# Mutating a minibinder against a GntR-family regulator from Lactonifactor

The site on this Lactonifactor regulatory protein of the GntR family posed a problem of mixed chemistry. Its helices presented aliphatic and aromatic side chains among lysines, glutamates and amides, so a binder had to cover nonpolar surface while leaving polar groups with partners or water.

Target sequence: MFYNEKNIKRVKSLITSTNTANAVMDYLKEQIINGGYKPGEKINIDELSKEIQISKIPIREALMQLQPIGLVDYTANVGMRVAAIDNDEAADILEVLSLLTGREYTLGRLKADGAMSVYQELMGYANICSNSHLKEVIQIYSNQLLLWREE

Starting binder, 64 residues in three helices: MSEAELVKKLILLIIQGIQAYNKDDPKLESIEKQIVETAKELQKYMDSSPFSEYRKSIIKRVLN

Modelled complex:
């Protein structure tokens, strides 16, 4: 009984302290990382607004924050899409991640092991990383690898 | 229901709770209970799976 009261109190605190745009951003990140969107898939703000029953303003705010971390692209005359990276971009990202981790990540390894396998290894490294800025950079680039469009 | 589907459900319920709170919607109490129940379902998967710390942090915010 008393643990249920504690859990409800925590939920009330969460609801009253969470910005709507940040909650929408968490939702979109989860969908992108777990394959709920395909690389390059169009994001229809009107449809999303109806699906999750949130106005368009916090949805646009969430999408704008996902753009600088490389999960969403805006292209004039096309609109908002989940990002997609080609082999050249993936190789460039892997070069950065190799320098940061001291490990060797190559496009060949990405093709052989798959993006999720490489991602999970990188998240293992980030989880034990004590430098918060290094951890953040590894997480940002590793998330982008999940949007690699295999050719 | 898969773990990924439960995480999606949990985040959507939180969004709905924020909306209900802002509108003084009487459904808020029901939504709060569903958030707790969904987090408890997710916790069962965490005990049987070496899953990412990201998903564990969502459950900790609700249950701990």
């Amino acid at each position: 009984m008393f643990y249920n009261e504690k859990n409800i109190k925590r939920v009330k605190s969460l609801i009253t302290s969470t910005n709507t745009a940040n909650a929408v951003m968490d939702y979109l990140k989860e969908q992108i990382i777990n394959g709920g969107y395909k690389p390059g898939e169009k994001i229809n703000i009107d449809e999303l607004s109806k699906e999750i029953q949130i106005s368009k303003i916090p949805i646009r705010e969430a999408l704008m924050q996902l753009q600088p971390i490389g999960l969403v692209d805006y292209t004039a005359n096309v609109g908002m899409r989940v990002a997609a990276i080609d082999n050249d971009e993936a190789a460039d990202i892997l070069e950065v991640l190799s320098l940061l981790t001291g490990r060797e990540y190559t496009l060949g390894r990405l093709k052989a092991d798959g993006a999720m396998s490489v991602y999970q290894e990188l998240m293992g490294y980030a989880n034990i990383c004590s430098n918060s800025h290094l951890k953040e950079v590894i997480q940002i680039y590793s998330n982008q690898l999940l949007l690699w469009r295999e050719e | 229901m898969s773990e990924a589907e439960l995480v999606k459900k949990l985040i959507l319920l939180i969004i709905q709770g924020i909306q209900a709170y802002n509108k003084d919607d009487p459904k808020l109490e029901s939504i709060e209970k569903q958030i707790v129940e969904t987090a408890k379902e997710l916790q069962k998967y965490m005990d049987s799976s070496p899953f990412s710390e990201y998903r564990k942090s969502i459950i900790k915010r609700v249950l701990n």

All structures and outcomes here were computed, not measured, and real binding may differ. Each trial mutated the parent, meaning the best binder so far, and was judged against it.

## 1. p.Val36Ile

With p.Val36Ile, the complex was predicted to hold about as before. In binder helix 2, Val36 had rested against target Asn7, and the longer isoleucine also reached target Ile8 and Val11. The added contact brought no clear benefit, and the parent was kept.

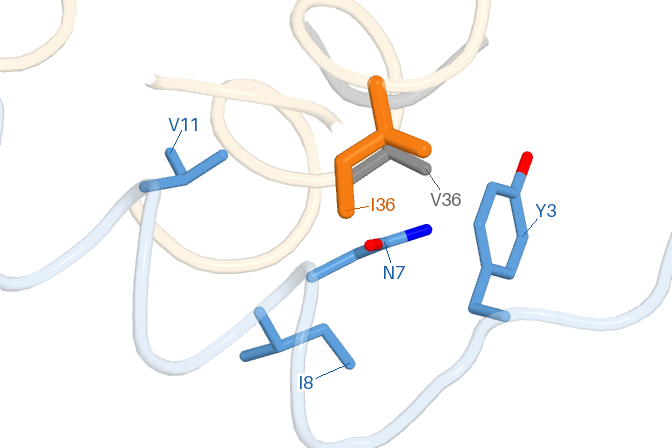
The p.Val36Ile site, with the old side chain gray, the new one orange, and target Tyr3, Asn7, Ile8 and Val11 blue. These views use one predicted model apiece and draw its polar contacts as dashes; only those that persist from model to model count as bonds in the text.

## 2. p.Leu12Glu, p.Ile18Thr and p.Glu53Phe

Applied together, p.Leu12Glu, p.Ile18Thr and p.Glu53Phe were predicted to be highly detrimental to binding. In binder helix 1, Leu12 had lain against target Tyr27 and Ile52, and Ile18 against target Ile15 and Thr18. Binder Glu53, in helix 3, had only grazed target Asn127. The variant could not be placed reliably and was dropped. Making a nonpolar face polar was a plausible cause, although no mutation was tested alone.

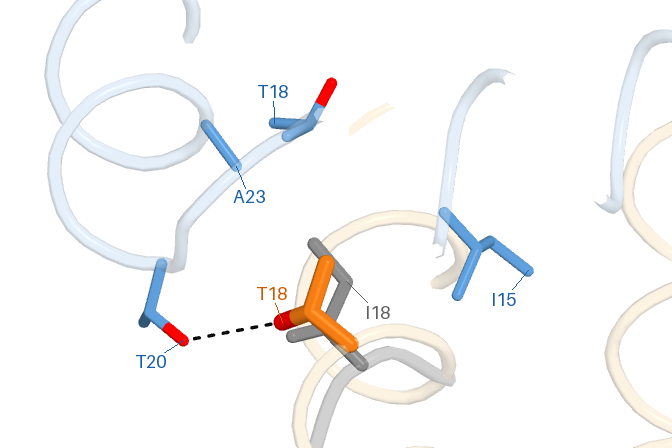
The p.Ile18Thr site with target Ile15, Thr18, Thr20 and Ala23.

## 3. p.Ile15Val, p.Gly17Ile and p.Val36Tyr

Once it carried p.Ile15Val, p.Gly17Ile and p.Val36Tyr, the binder was expected to bind far more loosely. In helix 1, binder Ile15 had fitted against target Ala23, Val24 and Ile54, while binder Gly17 had skimmed target Ile15. No dependable arrangement emerged, and the parent stayed. Valine may have left a gap, or the added bulk at binder positions 17 and 36 may have crowded the interface.

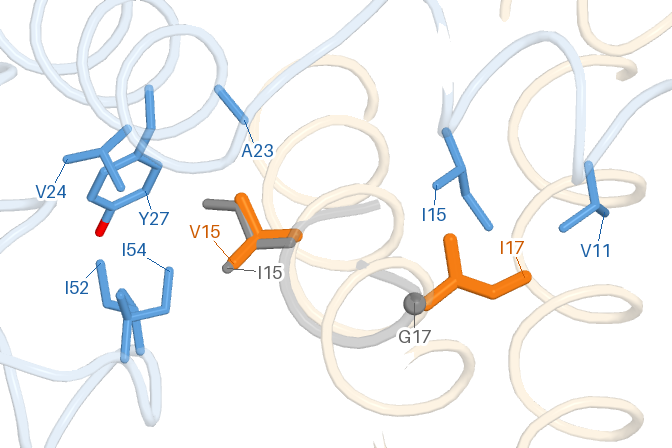
The p.Ile15Val and p.Gly17Ile sites with target Val11, Ile15, Ala23, Val24, Tyr27, Ile52 and Ile54.

## 4. p.Tyr21Pro

After p.Tyr21Pro, the modelled complex was about as strong as before. Binder Tyr21, in helix 1, had touched target Ile15 and Thr16, whereas proline found no lasting partner. Binder Ile15 lost target Val24, and binder Gln19 moved its hydrogen bond from the backbone of target Gln53 to target Thr20. The aromatic ring seemed dispensable, but the parent was retained.

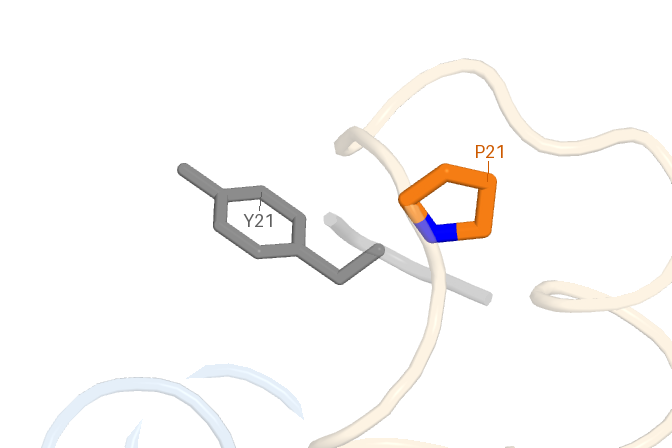
The p.Tyr21Pro site, with the old binder laid onto the new pose and no target residue near enough to draw.

## 5. p.Tyr21Glu, p.Glu32Met and p.Phe51Ser

Applied to this binder, p.Tyr21Glu, p.Glu32Met and p.Phe51Ser were predicted to benefit binding. In helix 2, binder Glu32 had touched target Val11 and formed a salt bridge with target Lys12. Methionine gave up the charge pairing but touched both residues and added target Ile8 and Ile15, a patch that plausibly suited its flexible, nonpolar chain.

Binder Glu21 kept the tyrosine's partners and also met target Lys12, as did binder Leu28. Binder position 51, in a loop, made no lasting contact before or after. The credit could not be divided among the mutations, and all three passed into the new parent.

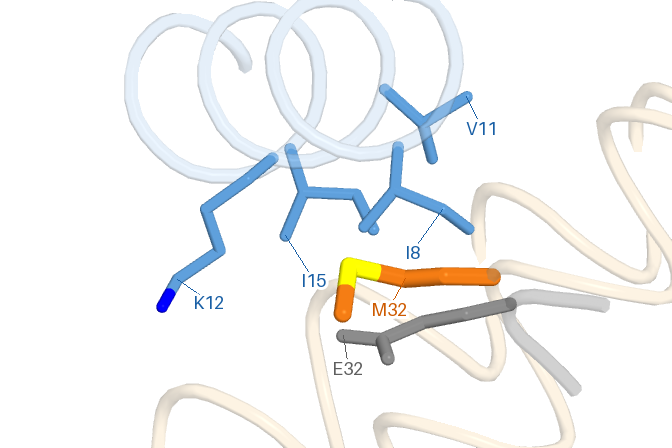
The p.Glu32Met site with target Ile8, Val11, Lys12 and Ile15.

## 6. p.Val7Thr, p.Ile35Leu and p.Val62Ala

Owing to p.Val7Thr, p.Ile35Leu and p.Val62Ala, the complex was predicted to weaken. Binder Thr7, in helix 1, still met target Glu30, and binder Leu35, in helix 2, touched target Ile15 as well as Val11. In helix 3, binder Val62 had pressed against target Val11, which alanine only brushed. Binder Val36 gained target Val11, but binder Ile15 lost target Ile54 and binder Glu21 lost target Ile15. The losses may have outweighed the gains, and the parent stood.

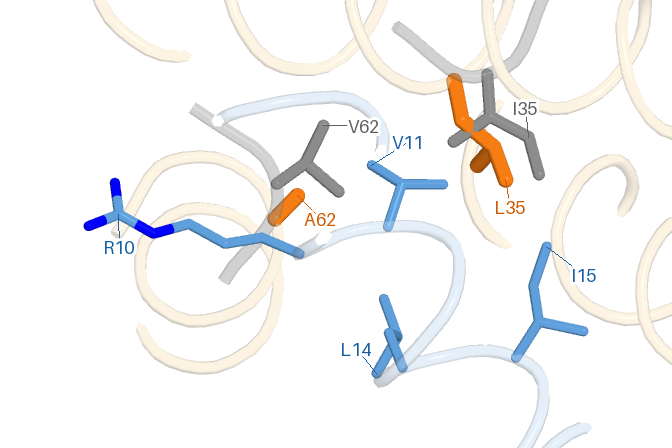
The p.Val62Ala and p.Ile35Leu sites with target Arg10, Val11, Leu14 and Ile15.

## 7. p.Ile11Arg, p.Met32Phe and p.Glu53Tyr

Once p.Ile11Arg, p.Met32Phe and p.Glu53Tyr were introduced, computed binding became far looser. Binder Ile11, in helix 1, had lain against target Tyr27 and Glu30, and binder Glu53 had hydrogen-bonded to target Gln139. The variant had no trustworthy placement and was discarded. Burying a charge at binder position 11 or forcing a rigid ring into the methionine's space could each have contributed.

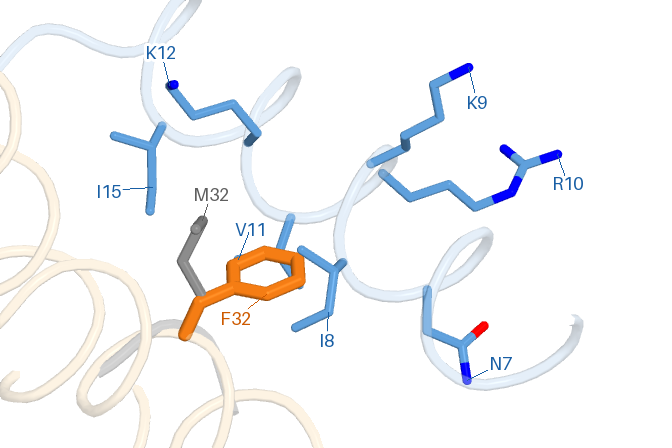
The p.Met32Phe site, with the variant laid onto the parent's pose, beside target residues including Ile8, Val11, Lys12 and Ile15.

## 8. p.Glu21Tyr, p.Met32Val and p.Ile35Leu

Applied together, p.Glu21Tyr, p.Met32Val and p.Ile35Leu were predicted to harm binding greatly. Binder Tyr21 no longer reached target Lys12, and binder Val32 fell short of target Ile15, although binder Leu35 now touched it. Binder Leu28 also lost target Lys12, and binder Ser52 lost a hydrogen bond to target Glu30.

Gains elsewhere, including a salt bridge from binder Glu53 to target Lys135, did not compensate, and the parent was kept. This suggested that binder Glu21 or Met32 mattered, though p.Ile35Leu, also present in trial 6, may have shared the blame.

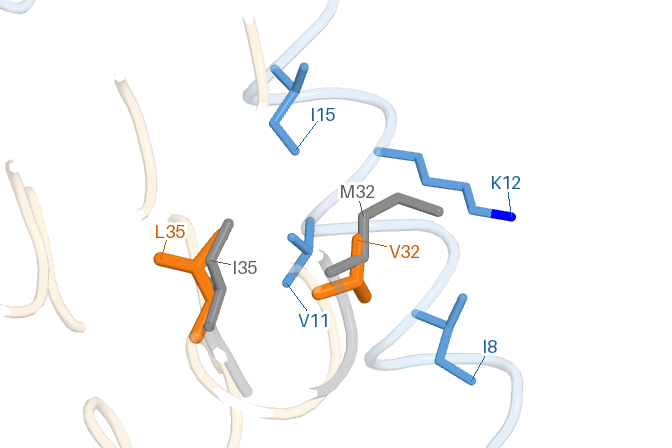
The p.Met32Val and p.Ile35Leu sites with target Ile8, Val11, Lys12 and Ile15.

## 9. p.Arg55Glu

Once it carried p.Arg55Glu, the binder was expected to bind more tightly. In helix 3, binder Arg55 had made a salt bridge with target Glu30 and a hydrogen bond to target Asn34. Glutamate made no persistent contact, so the contacts did not explain the gain. A salt bridge is not always a net benefit, since both partners must shed water to form it. This variant became the parent.

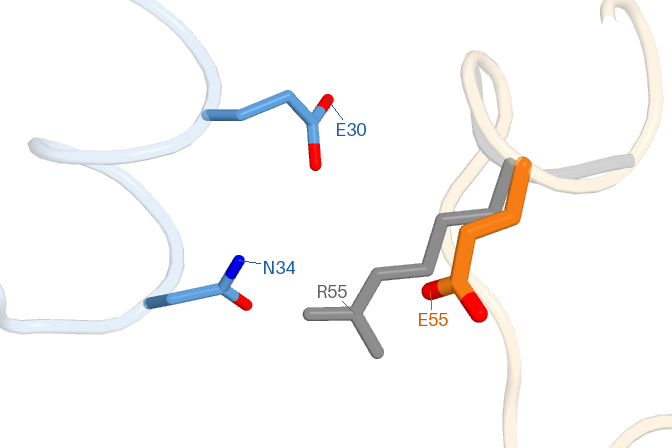
The p.Arg55Glu site with target Glu30 and Asn34.

## 10. p.Ser48Asn

With p.Ser48Asn, the predicted strength of the complex stayed about the same. Neither small polar side chain engaged the target steadily from this binder loop, which probably explained the indifference. The mutation was not carried forward.

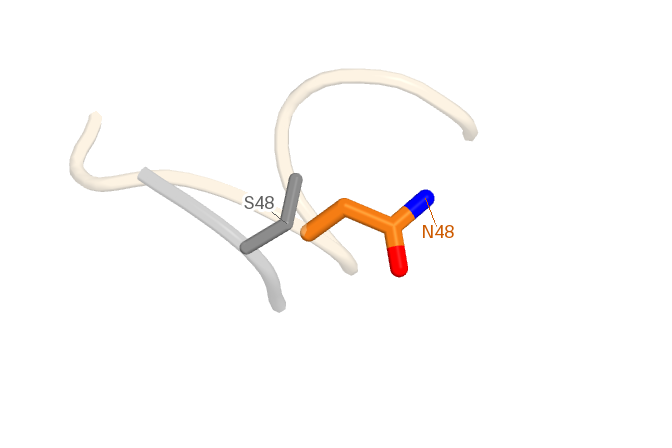
The p.Ser48Asn site, with no target residue near enough to draw.

## 11. p.Val36Ile, p.Ser48Asn and p.Arg61Glu

Applied to this binder, p.Val36Ile, p.Ser48Asn and p.Arg61Glu were predicted to be detrimental to binding. Binder Ile36 reached beyond target Asn7 to Tyr3, Ile8 and Val11, while binder Asn48 remained unengaged. In helix 3, binder Glu61 still touched target Leu14 but lacked the arginine's hydrogen bond to target Ser17. Binder Ala4 also lost target Asn34. These losses may have contributed, and the parent stayed.

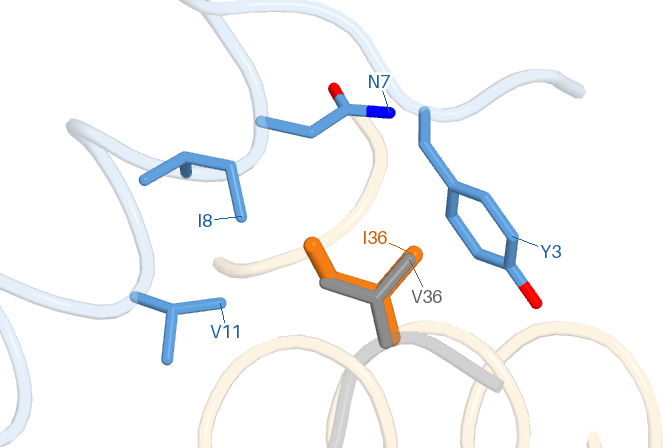
The p.Val36Ile site with target Tyr3, Asn7, Ile8 and Val11.

## 12. p.Lys8Asn

Once p.Lys8Asn was introduced, the binder was expected to bind far more loosely. In helix 1, binder Lys8 had lain along target Tyr27 and Gln31 and formed a salt bridge with target Glu51. Short, neutral asparagine probably could replace neither the hydrocarbon stem nor the charged tip. This single mutation left no convincing bound arrangement and was rejected.

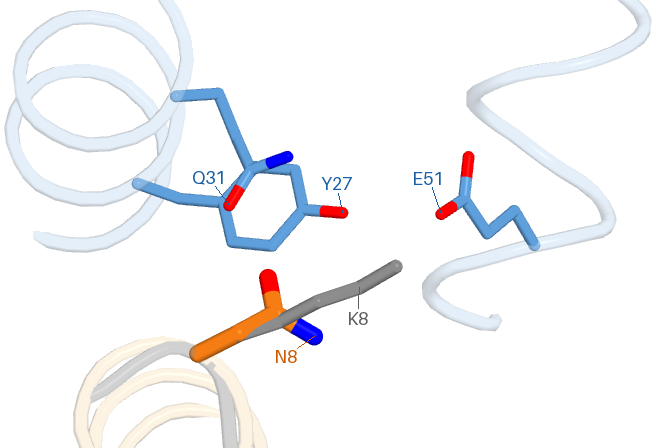
The p.Lys8Asn site, with the variant laid onto the parent's pose, beside target Tyr27, Gln31 and Glu51.

## 13. p.Glu53Gln

After p.Glu53Gln, the modelled complex held much as before. Binder Glu53 had only skirted target Met123, Asn127, Lys135 and Gln139. Glutamine settled against target Met123 and Gln139 and hydrogen-bonded to target Asn127, while binder Ile15 lost target Val24. Closer contact here apparently offered no net advantage, and the parent was retained.

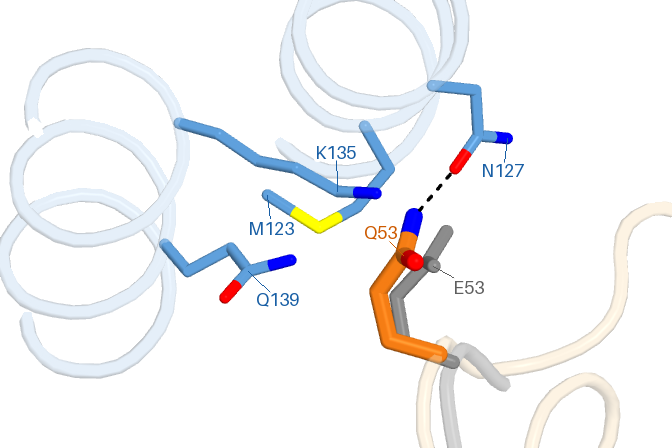
The p.Glu53Gln site with target Met123, Asn127, Lys135 and Gln139.

## 14. p.Arg61Glu

Applied alone, p.Arg61Glu was predicted to be roughly neutral for binding. Binder position 61 exchanged its contacts with target Leu14 and Ser17 for a backbone hydrogen bond with target Arg10, and binder Glu21 gained a hydrogen bond to target Thr16. The parent stayed. Each mutation of trial 11 had now appeared neutral alone, p.Val36Ile in an earlier parent, so that setback probably arose from their combination.

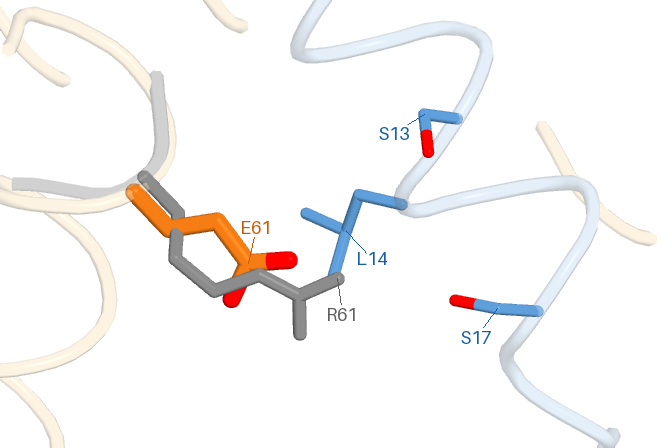
The p.Arg61Glu site with target Ser13, Leu14 and Ser17.

## 15. p.Ile35Glu

Once it carried p.Ile35Glu, the binder was predicted to bind far more loosely. Binder Ile35, in helix 2, had sat against target Val11, but the variant could not be positioned with confidence and was dropped. A carboxylate facing valine would probably lose water without gaining a polar partner.

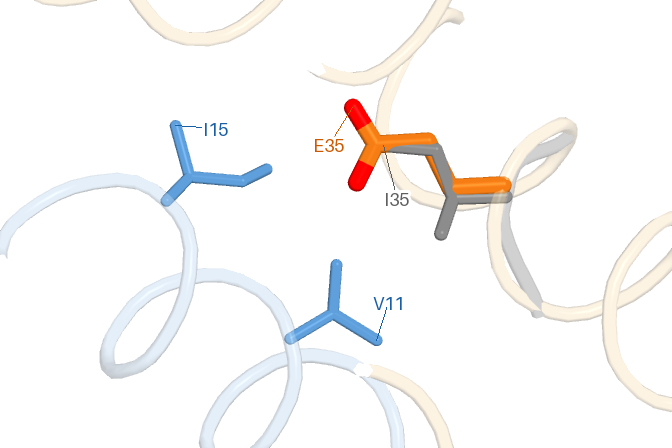
The p.Ile35Glu site with target Val11 and Ile15.

## 16. p.Leu10Ala, p.Val36Ile and p.Ser48Asn

Owing to p.Leu10Ala, p.Val36Ile and p.Ser48Asn, the complex was expected to weaken. Binder Ile36 again added target Ile8 and Val11, but binder Ile58 lost target Leu14. Binder positions 10 and 48 had no lasting target contact in either form. Since the other two mutations had been neutral separately, shortening Leu10 in helix 1 may have loosened the binder's own packing, though this was not isolated. The parent was kept.

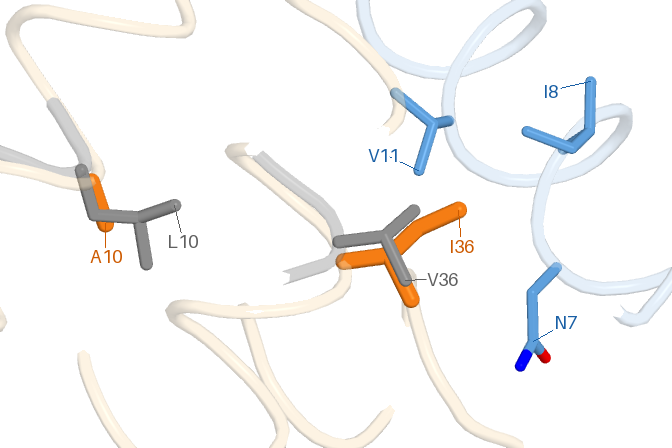
The p.Val36Ile and p.Leu10Ala sites, shown with target Asn7, Ile8 and Val11.

## The resulting design

The best design came from trial 9 and carried p.Tyr21Glu, p.Glu32Met, p.Phe51Ser and p.Arg55Glu. It was predicted to be far better than the starting binder, and its interface was modelled with confidence.

Final sequence: MSEAELVKKLILLIIQGIQAENKDDPKLESIMKQIVETAKELQKYMDSSPSSEYEKSIIKRVLN

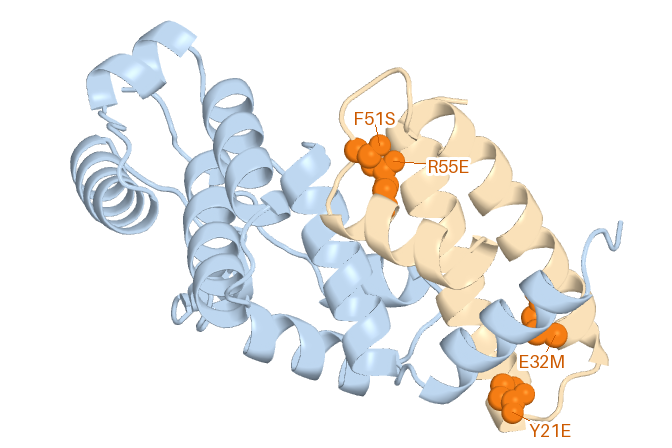
The whole final complex, with the target pale blue, the binder pale orange and the side chains that differ from the start as orange spheres.

## What this target wanted

The predictions favored a largely nonpolar binder face. In helix 1, binder Ile11, Leu12, Ile15 and Ile18 covered target Tyr27 and a stretch of aliphatic residues. Binder Met32, Ile35 and Val62 gathered around target Val11. Of these binder residues, only Ile35 was tested alone. Charge was favored at binder Lys8, whose long chain reached target Glu51, and at Glu55, which outperformed arginine without a steady contact. Binder Glu21, paired with target Lys12 in the final model, was supported only as part of a group of mutations.

The predictions disfavored a charge at binder position 35, a short neutral side chain at position 8, and combinations that shrank nonpolar residues or made them polar. Extra contacts from binder positions 36 and 53 brought no predicted gain, so preserving the nonpolar face and Lys8 counted for more than enlarging the interface there.